# Mutating an antibody Fv against a Neptunomonas PqqD family protein

The target is a PqqD family protein from Neptunomonas, possibly a single domain of it.

Target sequence: MKHYQTAIKLDDFLVAEFDYSVILHHVFSDKVLLVSSSVLSALQKLEQNVLYSVDQLTSLLNDSSDGQVDAVIKTMISEGLLK

Starting Fv, numbered sequentially along each chain: VH: QVQLQESGPGLVAPSQSLSITCTVSGFSLTDYNVNWVRQPPGKGLEWLGMIHYSGRTAYNSALKSRLSISKDNSKSQVFLKMNSLHTDDTARYYCARIRNNSSAYWGQGTTVTVSS VL: DIVLTQSPASLSASVGETVTITCRASGNLYLNVAWYQQKQGKSPQLLVYYKSTLADGVPSRFSGSGSGTQYSLKINSLQPDDFGSYYCQHNGRRYTFGGGTKLEIK

In silico complex, binder last:
């Protein structure tokens, strides 16, 4: 069974919301990531160095992703937010 | 489960130094930042500083010259040192895992009284 | 450092009323705003983070809002358990708390 964990430390980012985007600004590297509100909602629920199954991610994300969990997971992996 | 617990001296004389230890469990200090916050009797919360999981520190600008935060990752301990104490440094001192996201965890705090 | 000015410093209200506590900031906080509740003799507890998101287990009668330099915590239908102190907080490069608001139930 496939398991995932967060690939970033969200506490290193300042967060801004502009129109249709959420901007994550890394406080040390100044790297900027553009993510959706659903991705931000998912990231904020994840603990460091914890492995999550698809079922666990679905349960954690249900109130923010509403049936789109597989798409959110795929997006997060492609953007380097999950591994 | 995440827990933080402060241990401090209770009573300290003015001009002396304060040392408080925060012992954490349920998470690794290599993954999360730890913050120090104090609250004088009947007053509000004042952020003192933070030690980042990498070991970097940040301090309240008004107190920076008197503060030092360090940690021992292997012992799961974070240390606060404050020099040149005044009676208005009397407060309850907390350590906390404060994030800008879904969770915050606080110790019960330890009271430090600065009196001659 | 960002300066947070809370108002009012204290207020009294009856059970069932709606109250609003405000936090004025010296700069734009974007989403990096939290609200804490502290009951007498207890450690602070997170109510709101990212400006408007409720922490787990917090009733929906609490809500956070704001933009630019003005932020608010609203409490609908006050309950006896809501009395205590409330703090806004900025989670920037350094952290800052507002001066606090003491809420007393009439």
């Amino acid at each position: 069974m496939k398991h995932y964990q967060t690939a970033i430390k969200l506490d290193d980012f300042l967060v801004a919301e502009f129109d249709y985007s959420v901007i994550l600004h890394h406080v040390f590297s100044d790297k900027v990531l553009l993510v959706s509100s659903s991705v931000l909602s998912a990231l904020q629920k994840l603990e460091q160095n914890v492995l999550y199954s698809v079922d666990q991610l679905t349960s954690l994300l249900n109130d923010s992703s509403d049936g789109q969990v597989d798409a959110v997971i795929k997006t997060m992996i492609s953007e380097g937010l999950l591994k | 489960q995440v827990q933080l617990q402060e241990s401090g001296p209770g009573l300290v004389a003015p001009s002396q130094s304060l040392s408080i230890t925060c012992t954490v469990s349920g998470f690794s200090l290599t993954d999360y930042n730890v913050n120090w916050v104090r609250q004088p009797p009947g007053k509000g919360l004042e952020w003192l500083g933070m030690i980042h999981y990498s070991g970097r520190t940040a301090y309240n600008s008004a107190l920076k010259s008197r503060l030092s935060i360090s940690k021992d990752n292997s012992k799961s301990q974070v240390f606060l040192k404050m020099n040149s104490l005044h009676t208005d440094d009397t407060a309850r001192y907390y350590c906390a895992r404060i994030r800008n996201n879904s969770s915050a965890y606080w110790g019960q705090g330890t009271t430090v009284t600065v009196s001659s | 450092d960002i300066v947070l000015t809370q108002s009012p410093a204290s207020l009294s209200a009856s059970v069932g009323e709606t109250v609003t506590i405000t936090c004025r900031a010296s700069g734009n906080l974007y989403l990096n705003v939290a609200w804490y509740q502290q009951k007498q003799g207890k450690s602070p507890q997170l109510l709101v983070y990212y400006k408007s998101t409720l922490a787990d287990g917090v009733p929906s009668r609490f809500s956070g809002s704001g933009s630019g330099t003005q932020y608010s915590l609203k409490i609908n239908s006050l309950q006896p358990d809501d009395f205590g102190s409330y703090y806004c907080q900025h989670n920037g490069r350094r952290y800052t708390f507002g001066g606090g608001t003491k809420l007393e139930i009439k």

Every structure and outcome here is a computational prediction, not a measurement.

## Step 1: VH R97K / VL L31V

VH Arg97 forms a salt bridge with target Glu47. VL Leu31 lies against target Val15, Ala16 and Glu17, sharing a backbone hydrogen bond with Val15.

Predicted affinity decreases sharply, and the complex cannot be modelled reliably. Both replacements are shorter and may fall short of their partners, but their effects cannot be separated.

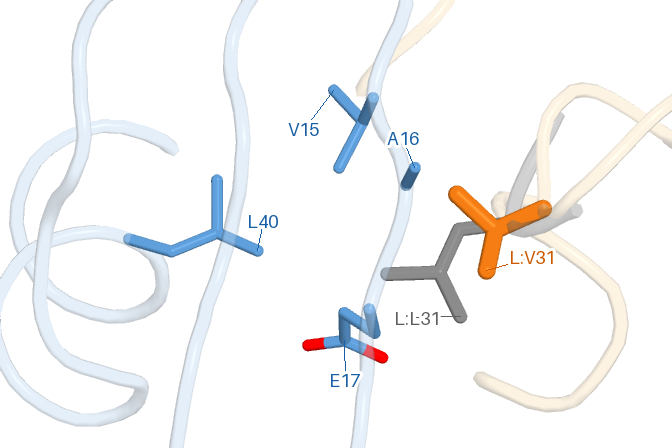
VL L31V beside target Val15, Ala16 and Glu17, with the old side chain gray, the new one orange and target residues blue. Here and below, any dashes link polar atoms that lie close in one sampled model; the text goes by what most predictions agree on, which may be fewer bonds.

## Step 2: VH D31G/H52F

VH Asp31 pairs with target Lys9, touches Gln48 and hydrogen-bonds to Asn49. VH His52 hydrogen-bonds to target Asp12 and rests against Phe28.

Predicted affinity is far lower, with no dependable binding geometry. Neither new side chain can hydrogen-bond, which plausibly costs polar contacts at both sites.

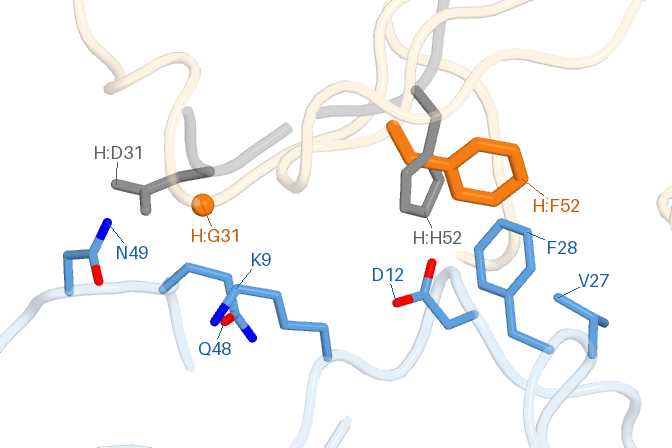
VH D31G/H52F with target Lys9, Asp12, Phe28, Gln48 and Asn49.

## Step 3: VH H52N / VL Y95K

VH His52 links target Asp12 and Phe28, while VL Tyr95 has no lasting target contact.

Predicted affinity increases, and this design becomes the template for further mutations. VH Asn52 keeps both contacts, and VL Lys95 stays off the target. VH Asn33 gains a hydrogen bond to target Asp12 as VH Tyr53 loses one, and VH Asp31 releases target Lys9 and Asn49. The compact amide may suit Asp12, though either mutation could be responsible.

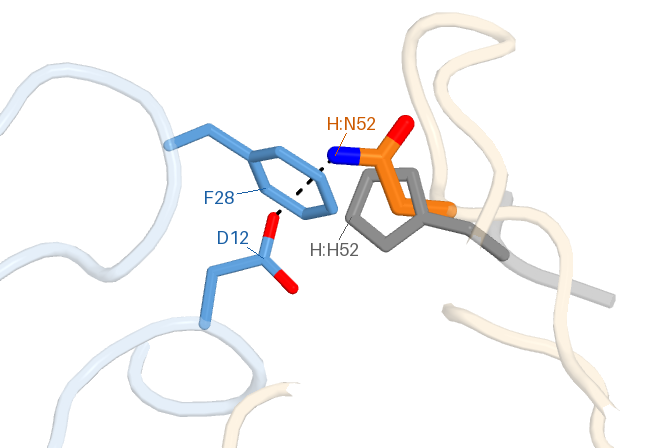
VH H52N with target Asp12 and Phe28.

## Step 4: VL Y30H/L31M

VL Tyr30 covers target Ala16, and VL Leu31 contacts target Val15 and Glu17.

The pair brings a large decrease in predicted affinity and leaves the pose uncertain. A smaller, polar ring and a more flexible neighbour may fit this target strand less snugly.

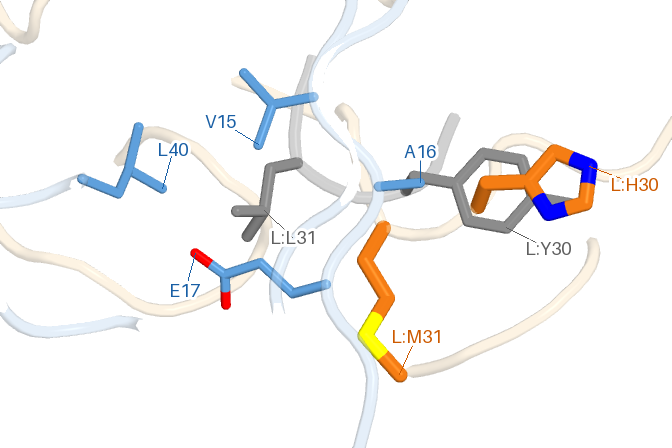
VL Y30H/L31M with target Val15, Ala16 and Glu17.

## Step 5: VH R56Y

VH Arg56 lies against target Phe28.

Predicted affinity is lower. VH Tyr56 still meets that ring, while VL Asn32 gains contact with target Val15 and VH Asn101 leaves target Gln44. Arginine's flexibility or charge may suit the site better, but the contacts do not settle this.

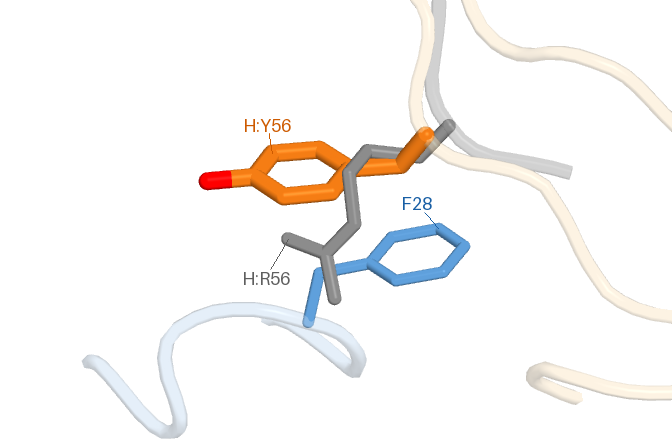
VH R56Y next to target Phe28.

## Step 6: VH N52G

VH Asn52 hydrogen-bonds to target Asp12 and touches Phe28.

With glycine, predicted affinity decreases. Both contacts disappear, and a restored bond from VH Tyr53 to target Asp12 apparently does not compensate. This single mutation suggests that the asparagine side chain itself contributes.

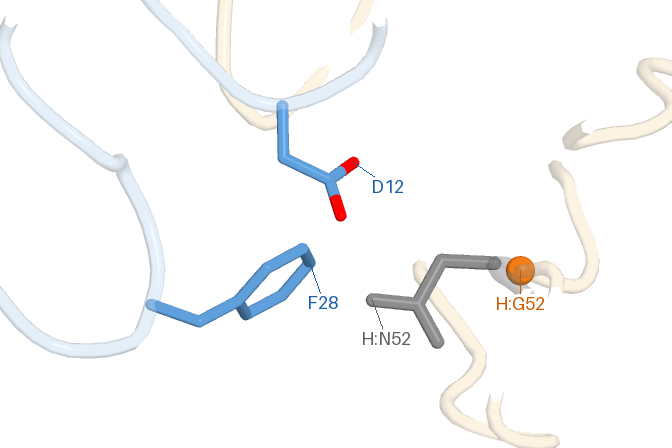
VH N52G with target Asp12 and Phe28.

## Step 7: VH Y53I / VL Y50D

VH Tyr53 rests against target Lys9 and hydrogen-bonds to His26. VL Tyr50 contacts target Val15 and Gln44.

Predicted affinity is much lower, and no trustworthy complex emerges. Isoleucine lacks the ring and hydroxyl, while aspartate would put a charge beside nonpolar target Val15. Either could be costly.

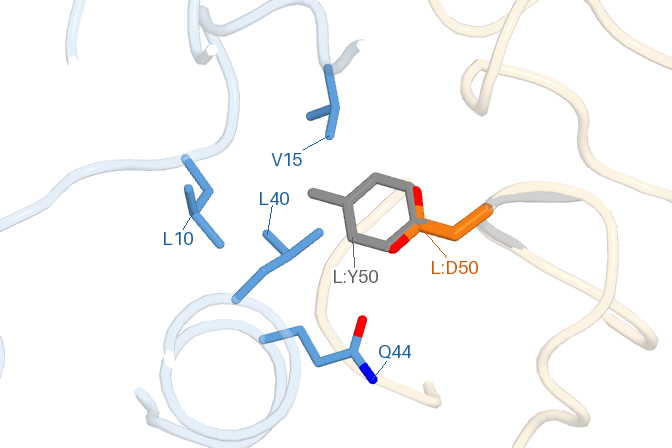
VL Y50D laid onto the template's pose, with target Leu10, Val15, Leu40 and Gln44.

## Step 8: VH R56G / VL Y49R

VH Arg56 contacts target Phe28, and the framework residue VL Tyr49 leans on target Gln44.

Predicted affinity decreases steeply. VH Gly56 has no stable contact, and VL Arg49 only grazes Gln44. Hydrogen bonds from VH Tyr32 to target Glu47 and from VH Asn52 to target Asp12 also vanish, suggesting that lost packing loosens the wider interface.

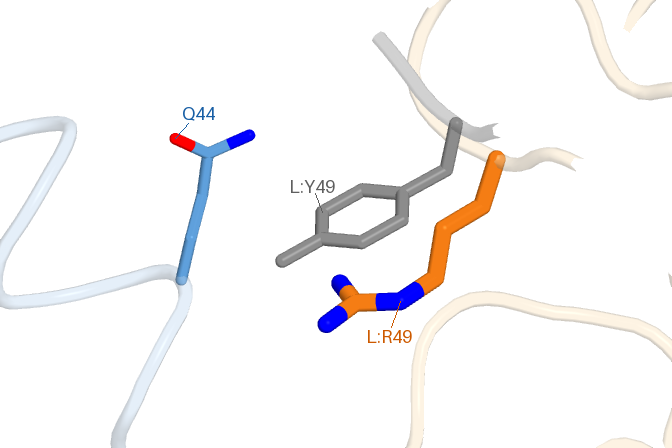
VL Y49R beside target Gln44.

## Step 9: VH A58R / VL Y50A

VH Ala58 makes no persistent target contact. VL Tyr50 sits against target Val15 and Gln44.

Predicted affinity is higher, so both mutations enter the template. VH Arg58 reaches target Phe28 and hydrogen-bonds to the Val27 backbone, whereas VL Ala50 merely brushes Gln44. VH Arg99 gains contacts with target Leu10 and the Leu43 backbone. The added reach at VH 58 is a plausible cause, although removing the tyrosine may also let the interface settle.

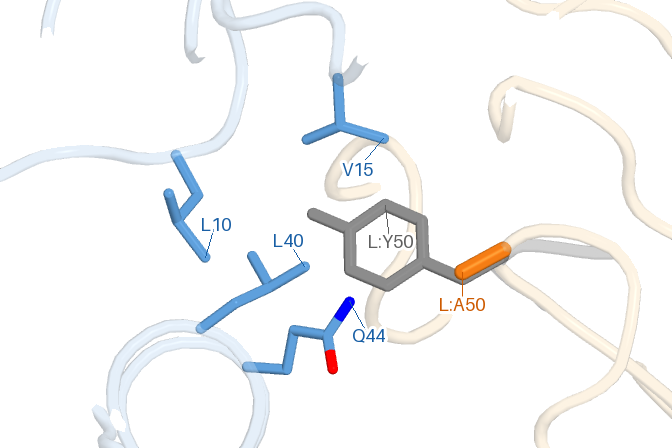
VL Y50A with target Leu10, Val15, Leu40 and Gln44.

## Step 10: VL N32I/Y49H

VL Asn32 touches target Leu14 and Val15 and hydrogen-bonds to the Val15 backbone. VL Tyr49 contacts target Gln44.

The result is a far lower predicted affinity. VL Ile32 keeps only its packing against Val15, VL His49 loses the target, and the bridge from VH Arg97 to target Glu47 breaks. Isoleucine's side chain cannot hydrogen-bond to the strand, which probably accounts for part of the decrease.

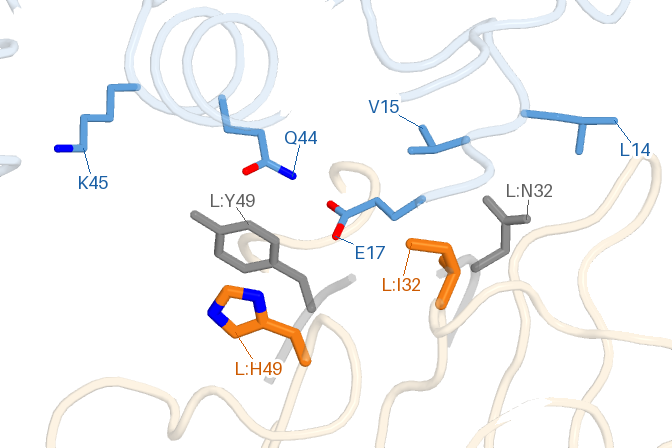
VL N32I/Y49H with target Leu14, Val15 and Gln44.

## Step 11: VH Y53F

VH Tyr53 lies along target Lys9, and its hydroxyl bonds to target His26.

Predicted affinity decreases greatly. VH Phe53 retains Lys9 but loses the hydrogen bond, and the salt bridge from VL Asp56 to target Lys45 also goes. Since only the hydroxyl is removed, this position appears to need a polar tip on its ring.

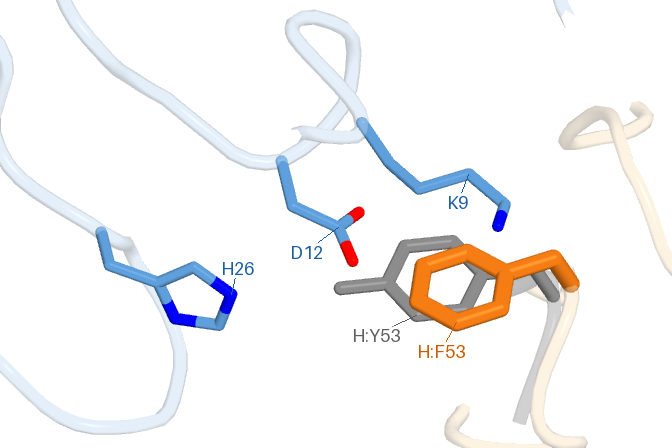
VH Y53F with target Lys9, Asp12 and His26.

## Step 12: VH Y32N / VL Y30I

VH Tyr32 hydrogen-bonds to target Glu47 and the Gln48 backbone, and also rests on Gln48. VL Tyr30 contacts target Ala16.

Predicted affinity is far lower, and the Fv has no well-defined placement. Asparagine is probably too short to reproduce the VH tyrosine's contacts, though losing the VL ring may matter too.

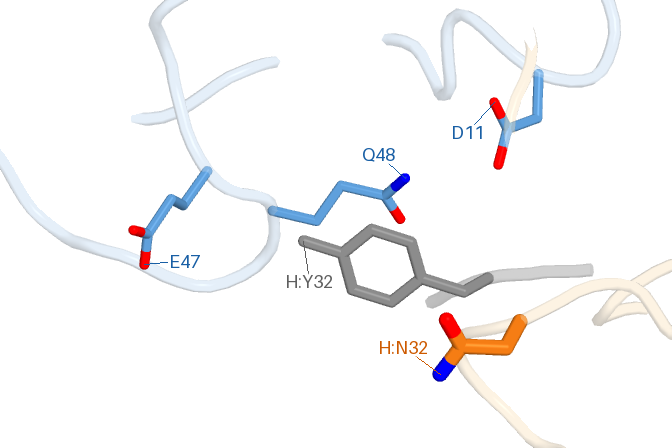
VH Y32N with target Asp11, Glu47 and Gln48.

## Step 13: VH Y32S / VL D56F

VH Tyr32 engages target Glu47 and Gln48, while VL Asp56 forms a salt bridge with target Lys45.

There is a large decrease in predicted affinity. VH Ser32 only skims target Asp11, and VL Phe56 finds no partner. New salt bridges from VH Arg99 to target Asp11 and Glu47 do not offset this. A hydroxyl without tyrosine's reach seems insufficient, but the lost VL charge pair confounds the comparison.

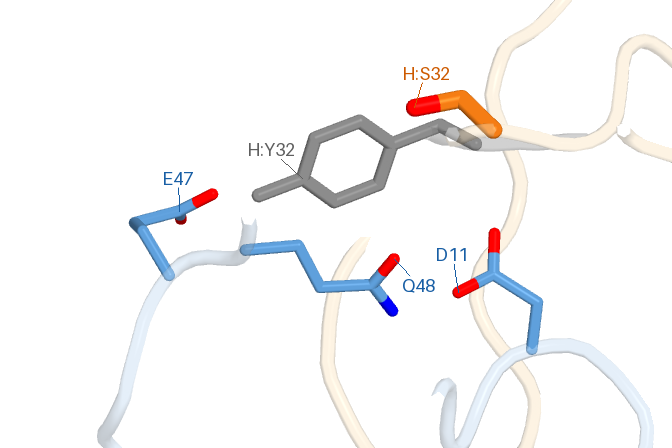
VH Y32S with target Asp11, Glu47 and Gln48.

## Step 14: VH R99N / VL K51G

VH Arg99 contacts target Leu10 and Asp11 and hydrogen-bonds to the backbones of Leu43 and Leu46. VL Lys51 has no regular target contact.

Predicted affinity is much lower, and the docking becomes unreliable. Asparagine likely cannot span the arginine's partners, and glycine could also loosen the VL loop.

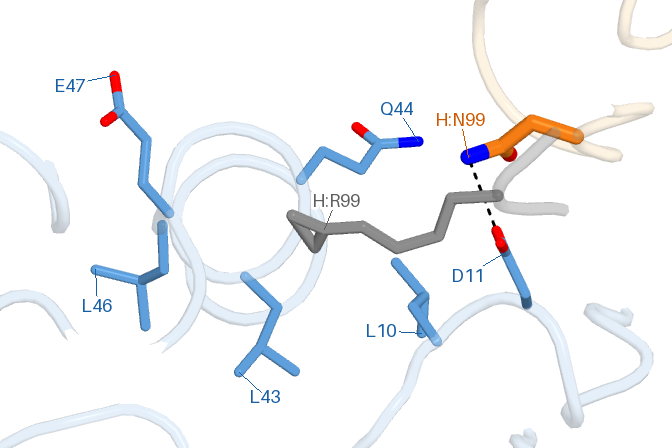
VH R99N with target Leu10, Asp11, Leu43 and Leu46.

## Step 15: VH I98T

VH Ile98 makes only marginal contact with target Asp11.

Predicted affinity increases, and the mutation joins the template. VH Thr98 hydrogen-bonds to Asp11, probably because it offers the carboxylate a hydroxyl while keeping a branched shape. VH Arg99 takes over the salt bridge to target Glu47 from VH Arg97 and bonds to the target Lys45 backbone. VH Tyr53 loses its bond to target His26, so that particular pairing seems dispensable.

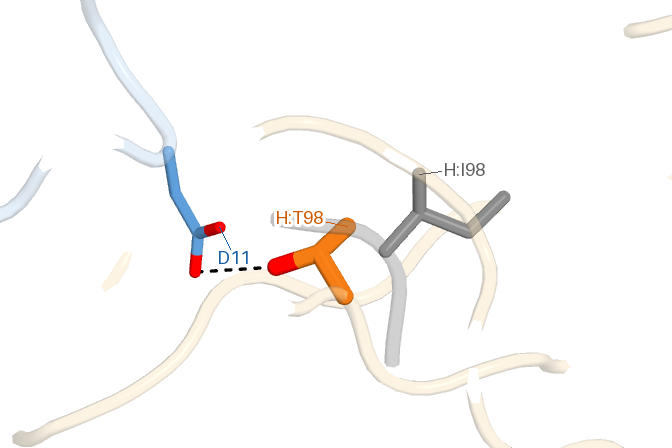
VH I98T beside target Asp11.

## Step 16: VL N32F

VL Asn32 touches target Leu14 and hydrogen-bonds to the Val15 backbone.

This mutation alone makes predicted affinity far lower and leaves no credible pose. The likely cause is a bulky ring that offers the strand's backbone no hydrogen bond.

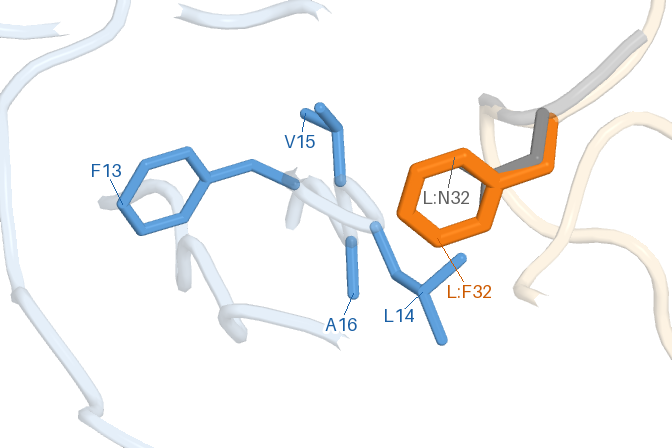
VL N32F laid onto the template's pose, with target Phe13, Leu14, Val15 and Ala16.

## Step 17: VL N32W/R93S

VL Asn32 contacts target Leu14 and the Val15 backbone. VL Arg93 lies against target Val27, hydrogen-bonds to its backbone and to His25, and pairs with Asp30.

Predicted affinity decreases. VL Trp32 meets target Leu10 and Val15 and hydrogen-bonds to the Phe13 backbone, while VL Ser93 keeps only the Val27 packing. Tryptophan's ring NH may explain why the decrease is milder than with phenylalanine. The remaining cost could come from either mutation.

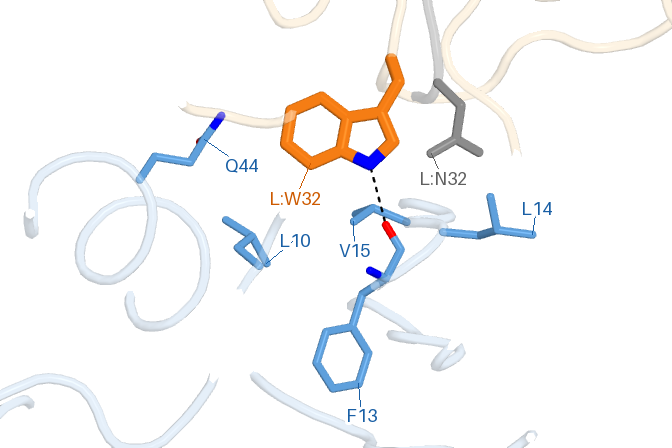
VL N32W with target Leu10, Phe13, Leu14 and Val15.

## Step 18: VH M50I

VH Met50 touches target Phe28.

Predicted affinity is essentially unchanged, and the template keeps methionine. VH Ile50 no longer reaches the ring, and VH Asn33 loses its packing against target Asp11. Other VH residues surround Phe28, which may make methionine's contribution small.

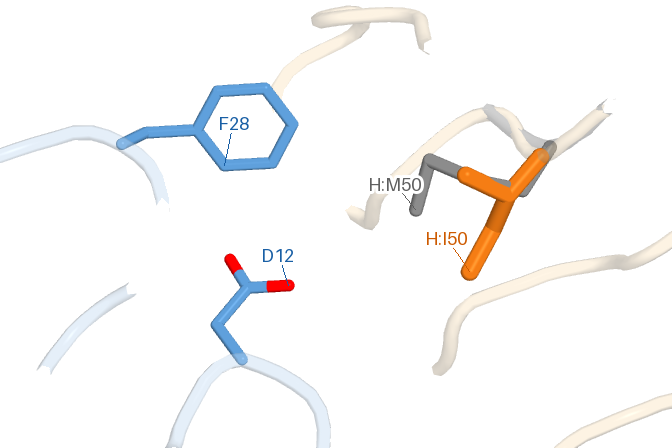
VH M50I with target Asp12 and Phe28.

## The final design

The best design is the template from step 15, carrying VH H52N/A58R/I98T and VL Y50A/Y95K. Its predicted affinity is far higher than that of the starting Fv, and its interface is modelled with confidence.

Final Fv: VH: QVQLQESGPGLVAPSQSLSITCTVSGFSLTDYNVNWVRQPPGKGLEWLGMINYSGRTRYNSALKSRLSISKDNSKSQVFLKMNSLHTDDTARYYCARTRNNSSAYWGQGTTVTVSS VL: DIVLTQSPASLSASVGETVTITCRASGNLYLNVAWYQQKQGKSPQLLVYAKSTLADGVPSRFSGSGSGTQYSLKINSLQPDDFGSYYCQHNGRRKTFGGGTKLEIK

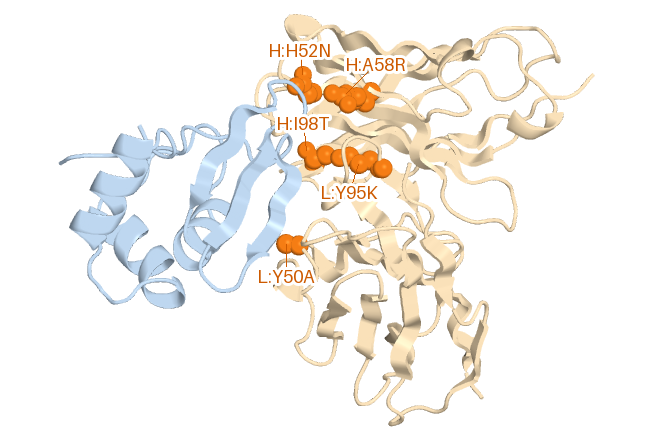
The final complex, with the target pale blue, the Fv pale orange and the side chains that differ from the start as orange spheres.

## What this target wants from a binder

The predictions favor compact hydrogen-bond donors facing the target's acidic loop: VH Thr98 for Asp11, and VH Asn52 for Asp12. Around target Val27, Phe28 and Asp30 they favor long arginines at VH 56, VH 58 and VL 93. Target Gln44 to Gln48 appears best served by VH Arg99, VH Tyr32 and VL Tyr49, which provide reach, flat packing surfaces and polar tips. Along the target strand from Leu14 to Glu17, the preferred set is VL Tyr30, Leu31 and the backbone-bonding Asn32.

The clearest things to avoid, each tested singly, are removing the hydroxyl of VH Tyr53, putting phenylalanine at VL 32, and placing glycine at VH 52 or tyrosine at VH 56. Shortening the other contacting arginines and tyrosines is generally disfavored, though that evidence comes from paired mutations. VL 50, which accepts alanine, is an exception.